# Fitting a minibinder to an arginine-rich face of a MarR regulator

How do you hold on to a surface crowded with positive charge? This site, on a DNA-binding MarR family transcriptional regulator from Actinomycetes, is largely helical and full of arginines, with small nonpolar patches among them. Arginine offers both a charged tip and a greasy stem, so a binder has to settle where to pair charges and where to pack.

The target sequence: MSTSATGTQTGPSGGSGSSDPDLPSRLRLAIGRLNRRIRVDSAAALPPLQTSVLATLEDHAPLRLSELARREAVTPPTMSRVLAALDDAGLLIRTPDPQDARSALIHLSEEGHAAIRRIRTERTASLAQRLDRLDSQQRAALEAALPALEVLVEE

The starting design, a 68-residue minibinder: PIDADDPADLAAFRARFRRFGYDPGDPDLDPREVRPHVEDIAQHMSPEEAREEFRLFARFLEEAEALR

In silico complex, binder last:
């Protein structure tokens, strides 16, 4: 889920209508903070970069090493070493790139898919615990926002 | 190669850590939460690259402090 975050200003006061000009930045910040806290609370089974690579492959595979390095914002040599660690763990499959014989297309193995599913289950459980902090009005407001968030993540 | 004085490498660092939920504009940013992720990434780097990555981390924290 990706949107502009909320800012760090004081609480909502004195806005007109339904439009807040700071909504994009405030929303981006709030979403980033929440995602971070869910990850920290859930005690990840894999190192963070390896987890991020698996998630990216689940969403966008097959990918070339260069594409993956670009998406993760690391150098190709660094990505190569991360991928080697994931290969050693049995979490990847590589197939020949029909457009470039010197490169491979990278996919998740069955074990790789299972690994990211377990991570997502742990993160859902972590979020569920944090939702217990909300009163009924706050929970209802969050539920009402879900359809909009689903539209925002559509490609 | 990584160069901590290159704005493009700082931008890449920023992009990477924003994906993990770390934004230099977040007044509650905790360096203690960011450092393990920097260490995780650096373990996949040569010693020279790792030194530059930690210099990028220092610049990221300077940016965060300046935005307060």
């Amino acid at each position: 889920m990706s949107t502009s975050a909320t800012g760090t200003q004081t609480g909502p006061s004195g806005g007109s209508g339904s439009s807040d000009p700071d909504l994009p930045s405030r929303l981006r910040l709030a979403i980033g903070r929440l995602n971070r806290r869910i990850r920290v609370d859930s005690a990840a089974a894999l190192p963070p970069l390896q987890t991020s690579v698996l998630a990216t492959l689940e969403d966008h595979a097959p990918l070339r090493l260069s594409e993956l390095a670009r998406r993760e914002a690391v150098t190709p040599p660094t990505m190569s070493r991360v991928l080697a660690a994931l290969d050693d763990a049995g979490l990847l499959i590589r197939t020949p790139d029909p457009q470039d014989a010197r490169s491979a297309l990278i996919h998740l193995s069955e074990e790789g898919h299972a690994a990211i599913r377990r991570i997502r289950t742990e993160r859902t459980a972590s979020l569920a615990q944090r939702l217990d902090r909300l009163d009924s009005q706050q929970r209802a407001a969050l539920e009402a926002a879900l359809p909009a968030l689903e539209v925002l993540v559509e490609e | 190669p990584i160069d901590a004085d290159d704005p493009a490498d700082l931008a890449a660092f920023r992009a990477r850590f924003r994906r993990f939920g770390y934004d230099p504009g977040d007044p509650d940013l905790d360096p203690r939460e960011v450092r393990p992720h920097v260490e995780d990434i650096a373990q996949h780097m040569s010693p020279e690259e790792a030194r530059e990555e930690f210099r990028l981390f220092a610049r990221f924290l300077e940016e965060a402090e300046a935005l307060r």

All the structures here, and every shift in binding, come from computation rather than measurement. Each mutant is built on the current lead, the best design up to that point, and compared with it.

## The first helix and the loop beyond it

The binder's loop residue Y22 rests against the target's R36. Does Y22E cost us anything in binding? Yes, the predicted loss is large, and the model cannot place the mutant with confidence. An acid beside an arginine looks sensible, but glutamate probably cannot replace the broad surface of the ring.

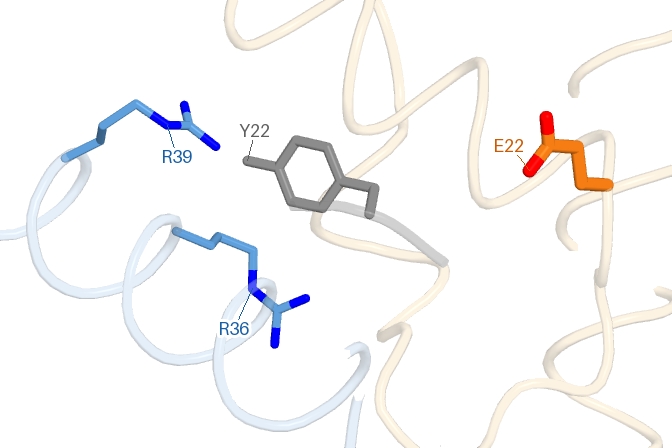
Y22E laid onto the earlier pose near R36 and R39, with the old side chain gray, the new one orange and target residues blue. Each close-up shows one of several predicted models, with close polar atoms joined by dashes; a bond that most other predictions lack is treated as absent in the text.

In the binder's first helix, R16 hydrogen-bonds to the backbone of target A73 and packs against A73 and V74. Binder H37 hydrogen-bonds to target R39 and touches P48, while binder E49 forms a salt bridge with target R81. What happens if R16H, H37F and E49Y go in together? Predicted binding falls sharply, with no reliable pose. Each change alters a polar contact, so the blame cannot be divided from this mutant alone.

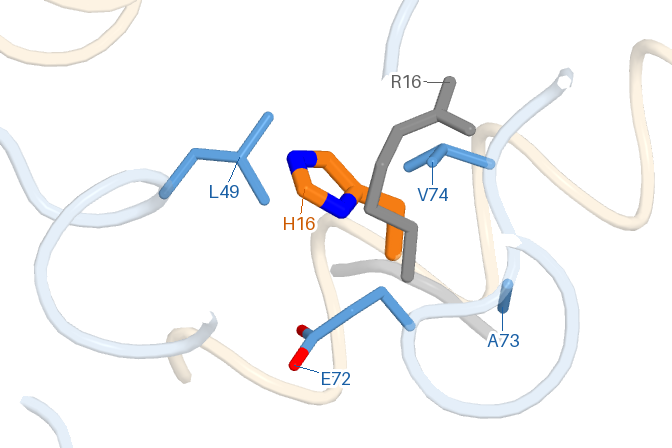
R16H beside the target's L49, E72, A73 and V74.

Is R16F alone, which puts a ring where the arginine meets the target's A73 and V74, a tighter or a looser binder? Much looser, by prediction, and its placement is uncertain. Phenylalanine can pack, but its side chain has no hydrogen bond to offer a backbone carbonyl, which may be the trouble.

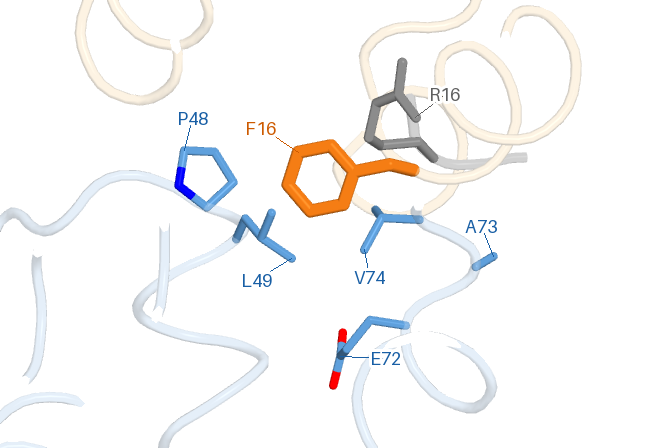
R16F among the target's P48, L49, E72, A73 and V74.

Binder D26 forms salt bridges with the target's R33 and R36 and touches L29. Binder Y22 leans on R36, and binder I41 on target L49. Does a mutant with Y22W, D26F and I41L lose affinity? Yes, it is expected to lose a great deal, and no convincing complex emerges. Removing the acid is a plausible cause, though either of the other changes could contribute.

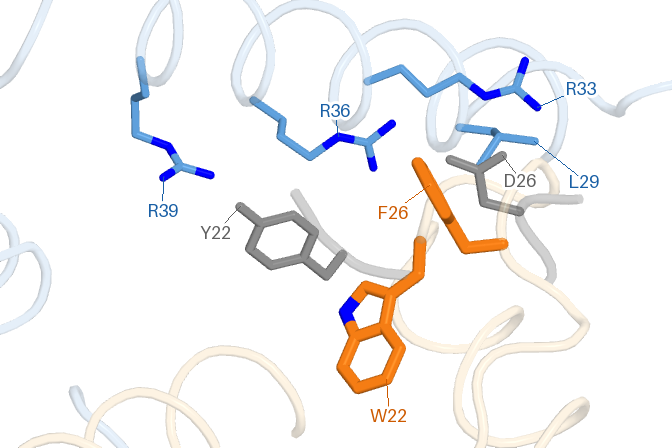
D26F and Y22W laid onto the earlier pose, with the target's L29, R33, R36 and R39.

Does R16H by itself, at the binder's contact with target A73 and V74, cost us binding? Yes, the prediction is worse, though less drastically than with H37F and E49Y alongside. The pose is again unreliable. Histidine can donate a hydrogen bond, but it probably lacks the reach of arginine.

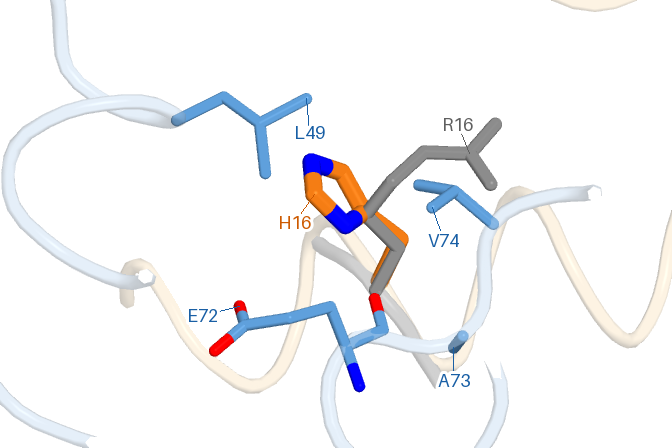
R16H on its own, near the target's L49, E72, A73 and V74.

Binder D23 pairs with target R28, D26 with target R33 and R36, and H37 with target R39. What happens with D23W, D26W and H37Y? Modelled binding drops steeply, leaving no trustworthy pose. Trading the loop's acids for bulky rings likely strands the arginines, although no single change is isolated here.

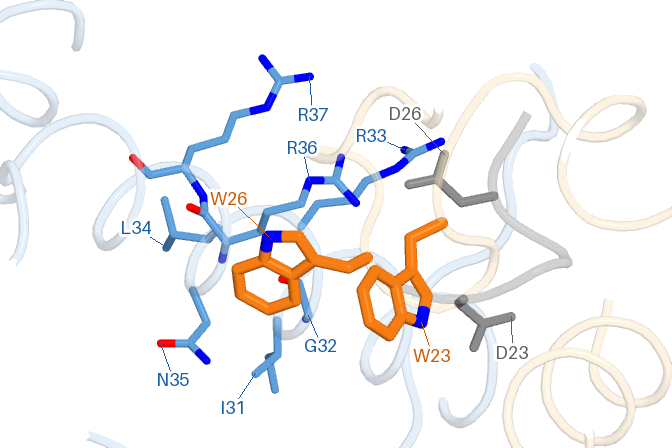
D26W and D23W laid onto the earlier pose, along the target's stretch from I31 to R37.

## The second helix and its neighbors

Binder F20 packs against the target's R39, P48 and S52, with a backbone hydrogen bond to R39. In the binder's second helix, H37 also hydrogen-bonds to R39, while H44 touches target V82 and makes a backbone hydrogen bond with R81. Is the mutant with F20L, H37D and H44F tighter or looser? It is predicted to be tighter, and it becomes the current lead.

L20 keeps the R39 and P48 contacts but lets go of S52. D37 gives up P48 and forms a salt bridge with R39, which also gains a hydrogen bond from binder Y22. F44 retains the backbone bond and spreads over the target's Q50, R81 and V82. Better charge pairing and broader packing could both help, but the three changes share the credit.

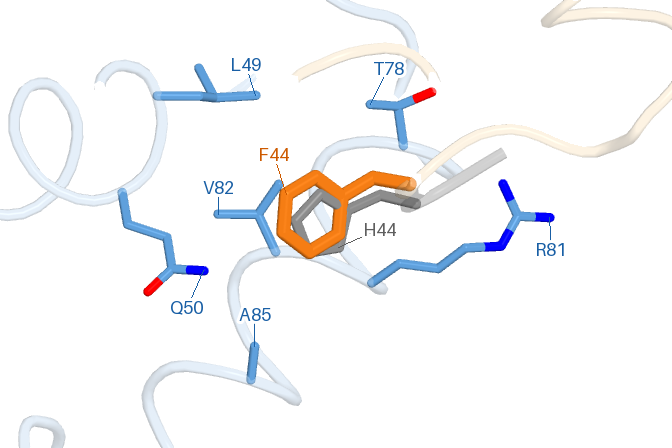
H44F amid the target's L49, Q50, T78, R81, V82 and A85.

In this lead, binder R16 still holds target A73, while binder E33 and E49 form salt bridges with target R36 and R81, respectively. Does combining R16T, E33D and E49V lose affinity? Yes, the computed loss is severe, and the binder has no dependable placement. All three side chains get shorter and two lose their charge, so several contacts may fail at once.

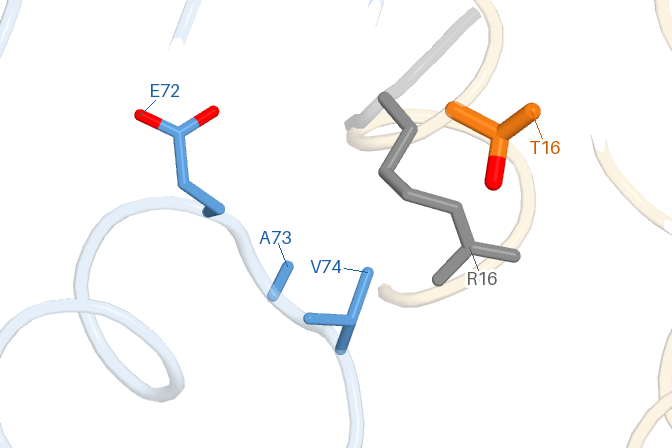
R16T laid onto the earlier pose, next to the target's E72, A73 and V74.

Does R16L alone, where the arginine both packs on and hydrogen-bonds to target A73, cost us anything? Yes, predicted binding suffers badly, and the pose is in doubt. Leucine resembles the greasy stem of arginine, which suggests that nonpolar contact is not enough here.

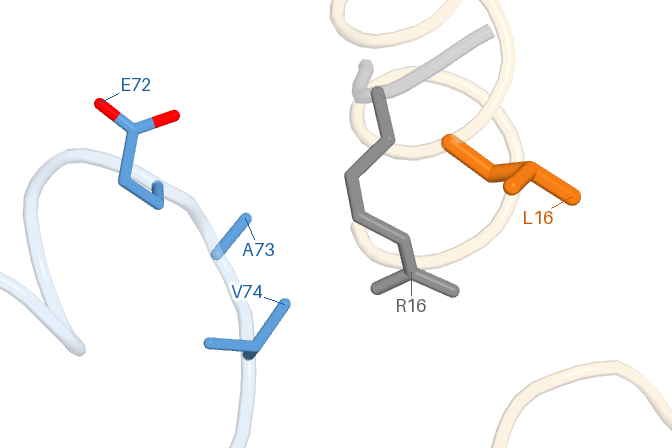
R16L laid onto the earlier pose, facing the target's E72, A73 and V74.

Binder F44 covers the target's Q50, R81 and V82. What happens to binding with F44L? It is predicted to decrease. The backbone hydrogen bond to R81 survives, but the packing disappears, and a new touch between binder M45 and target T78 does not make up for it. Leucine seems too small to span this patch, which supports a real role for the ring.

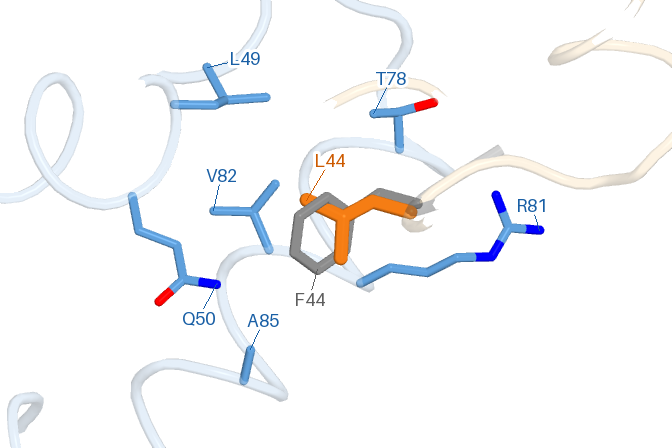
F44L with the target's L49, Q50, T78, R81, V82 and A85.

Next door, the binder's loop residue M45 only grazes target T78 and R81. Is M45F tighter or looser? Far looser in the prediction, with no credible pose. Such slight contacts do not explain the result, though a rigid ring might crowd the interface or disturb the binder's own fold.

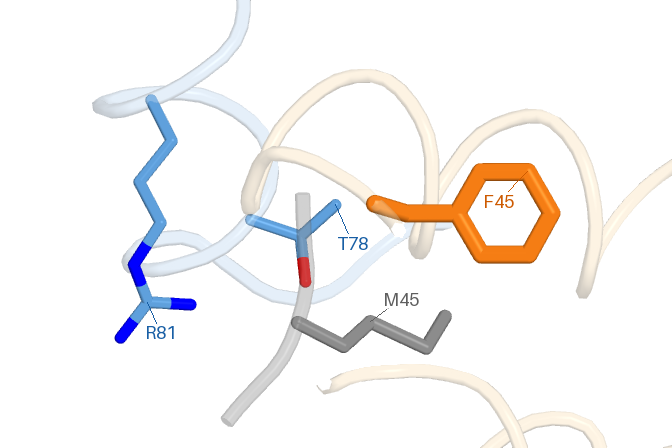
M45F laid onto the earlier pose, beside the target's T78 and R81.

Binder G21, in the loop after the first helix, brushes the target's G32, R33 and R36, while binder D40 sits against target P47 and P48. Does the mutant with G21S and D40E lose affinity? Yes, and the predicted loss is large.

Yet new contacts appear. S21 hydrogen-bonds to target N35, and E40 packs on P47 and L49 and bonds to the backbone of L49 and Q50. Binder R19 gains packing on target E72, and binder E49 a hydrogen bond to T75. Meanwhile, L20 stops packing on target R39, and F44 comes off Q50. That lost packing may outweigh the gains, or the loop may need glycine's flexibility; the two changes cannot be separated.

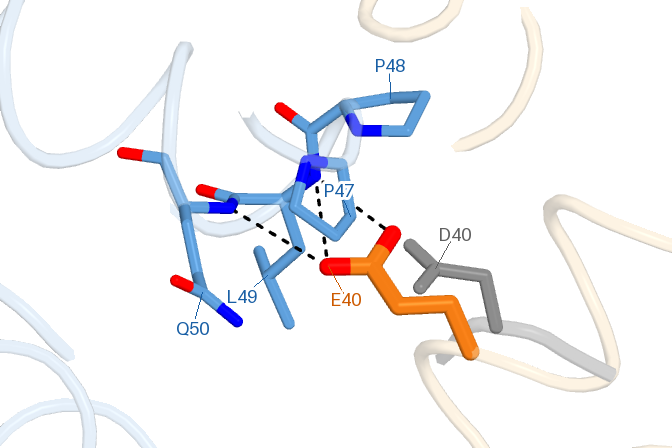
D40E against the target's P47, P48, L49 and Q50.

## Around the target's R28, A73 and P48

Binder D23 forms a salt bridge with target R28 and touches L29. Does D23E cost us anything? No, it gains predicted binding, and this mutant takes over as the current lead. E23 keeps both contacts and now packs against R28 too, while binder R19 settles against target E72. The extra methylene probably lets the acid lie along the arginine while still pairing with its charge.

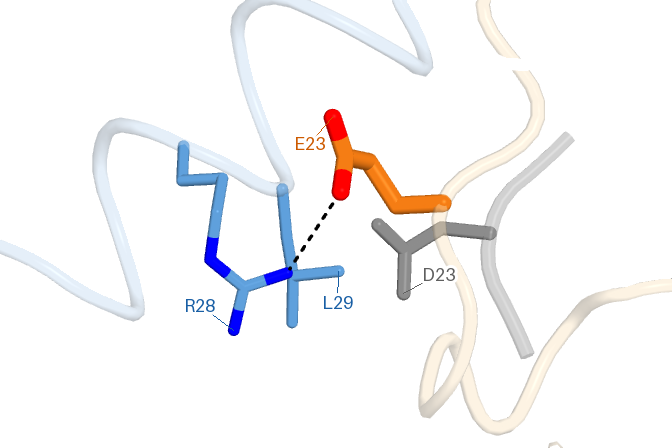
D23E alongside the target's R28 and L29.

Binder R16 still hydrogen-bonds to and packs on target A73. What happens with R16F in this background? Predicted binding plunges, and once more the pose is uncertain. The changes gathered elsewhere apparently cannot compensate for losing this arginine.

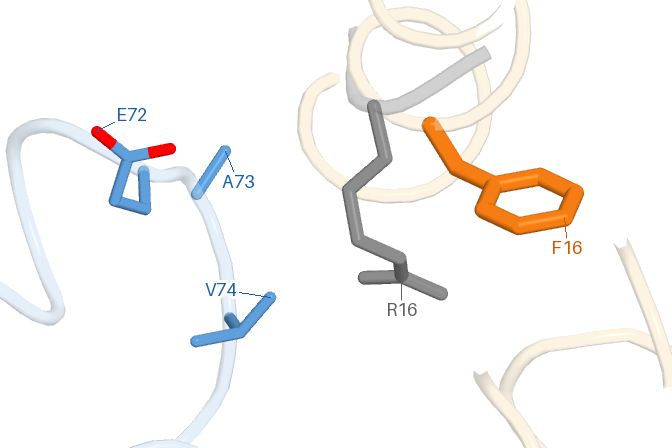
R16F near the target's E72, A73 and V74.

Binder I41, in the second helix, packs against target L49. Is I41D tighter or looser? It is computed to be much looser, with no settled placement. Aspartate puts a charge against a leucine and is a poor helix former, either of which could hurt. However positive the target is overall, this spot appears to need a hydrophobic partner.

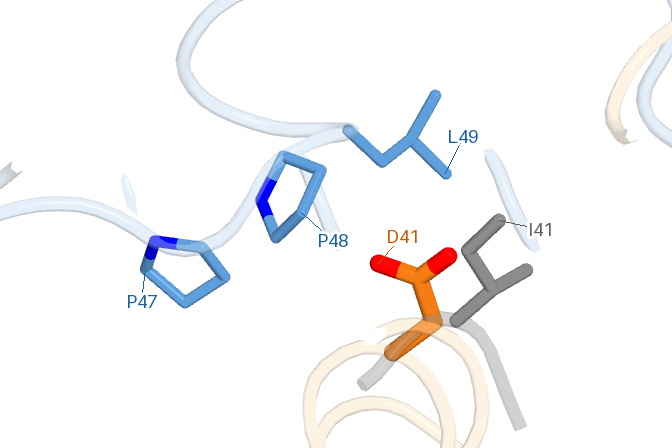
I41D by the target's P47, P48 and L49.

Binder D40 lies on the target's P47 and P48, and binder S46, in a loop, barely reaches target R81. Does the mutant with D40A and S46D lose affinity? No, it is predicted to gain, and both changes are kept. A40 touches only P48, D46 remains at the fringe of R81, and binder E49 gains hydrogen bonds to target T75 and T78. Alanine may suit the proline surface better than an acid does, and D46 may feel the arginine's charge at a distance, but neither change is tested alone.

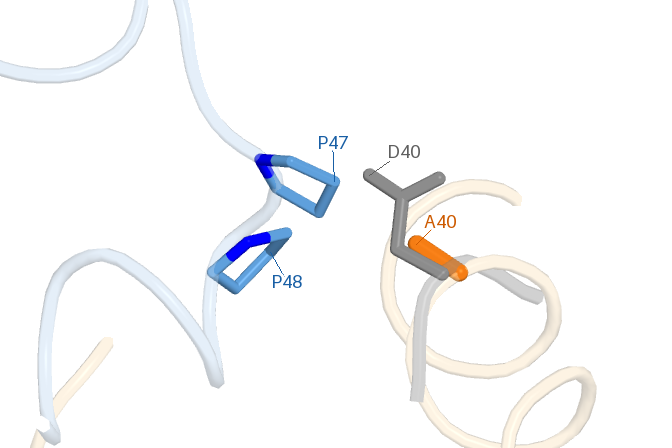
D40A next to the target's P47 and P48.

## What this target wants from a binder

The best design overall carries F20L, D23E, H37D, D40A, H44F and S46D. It has a confidently modelled interface and is predicted to bind far better than the starting design.

Its sequence: PIDADDPADLAAFRARFRRLGYEPGDPDLDPREVRPDVEAIAQFMDPEEAREEFRLFARFLEEAEALR

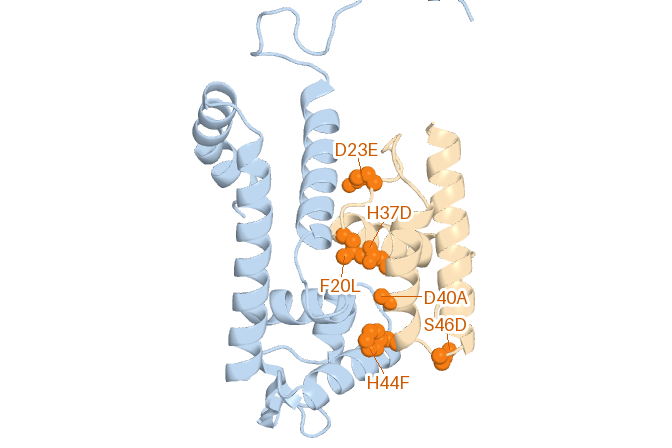
The final complex, with the target pale blue, the binder pale orange and side chains that differ from the start as orange spheres.

The predictions favor acids placed where they meet an arginine directly. Binder E23 pairs with target R28, D26 and D28 with R33, E33 with R36, and D37 with R39. Of these, only the preference for glutamate over aspartate at position 23 is shown by a single change.

They also favor keeping arginine at binder position 16, against the backbone of target A73, since every mutant that replaces it fares worse. Nearby, binder R19 pairs with target E72, and binder E49 hydrogen-bonds to T75 and T78.

Between the charges, the models favor packing: the binder's Y22 ring on target R36, L20 and A40 at P48, hydrophobic I41 on L49, and aromatic F44 across Q50, R81 and V82. They argue against acids at binder positions 22 and 41, leucine at 44 and phenylalanine at 45. With less certainty, because the changes come in groups, they also discourage replacing the loop's acids with rings and pairing S21 with E40.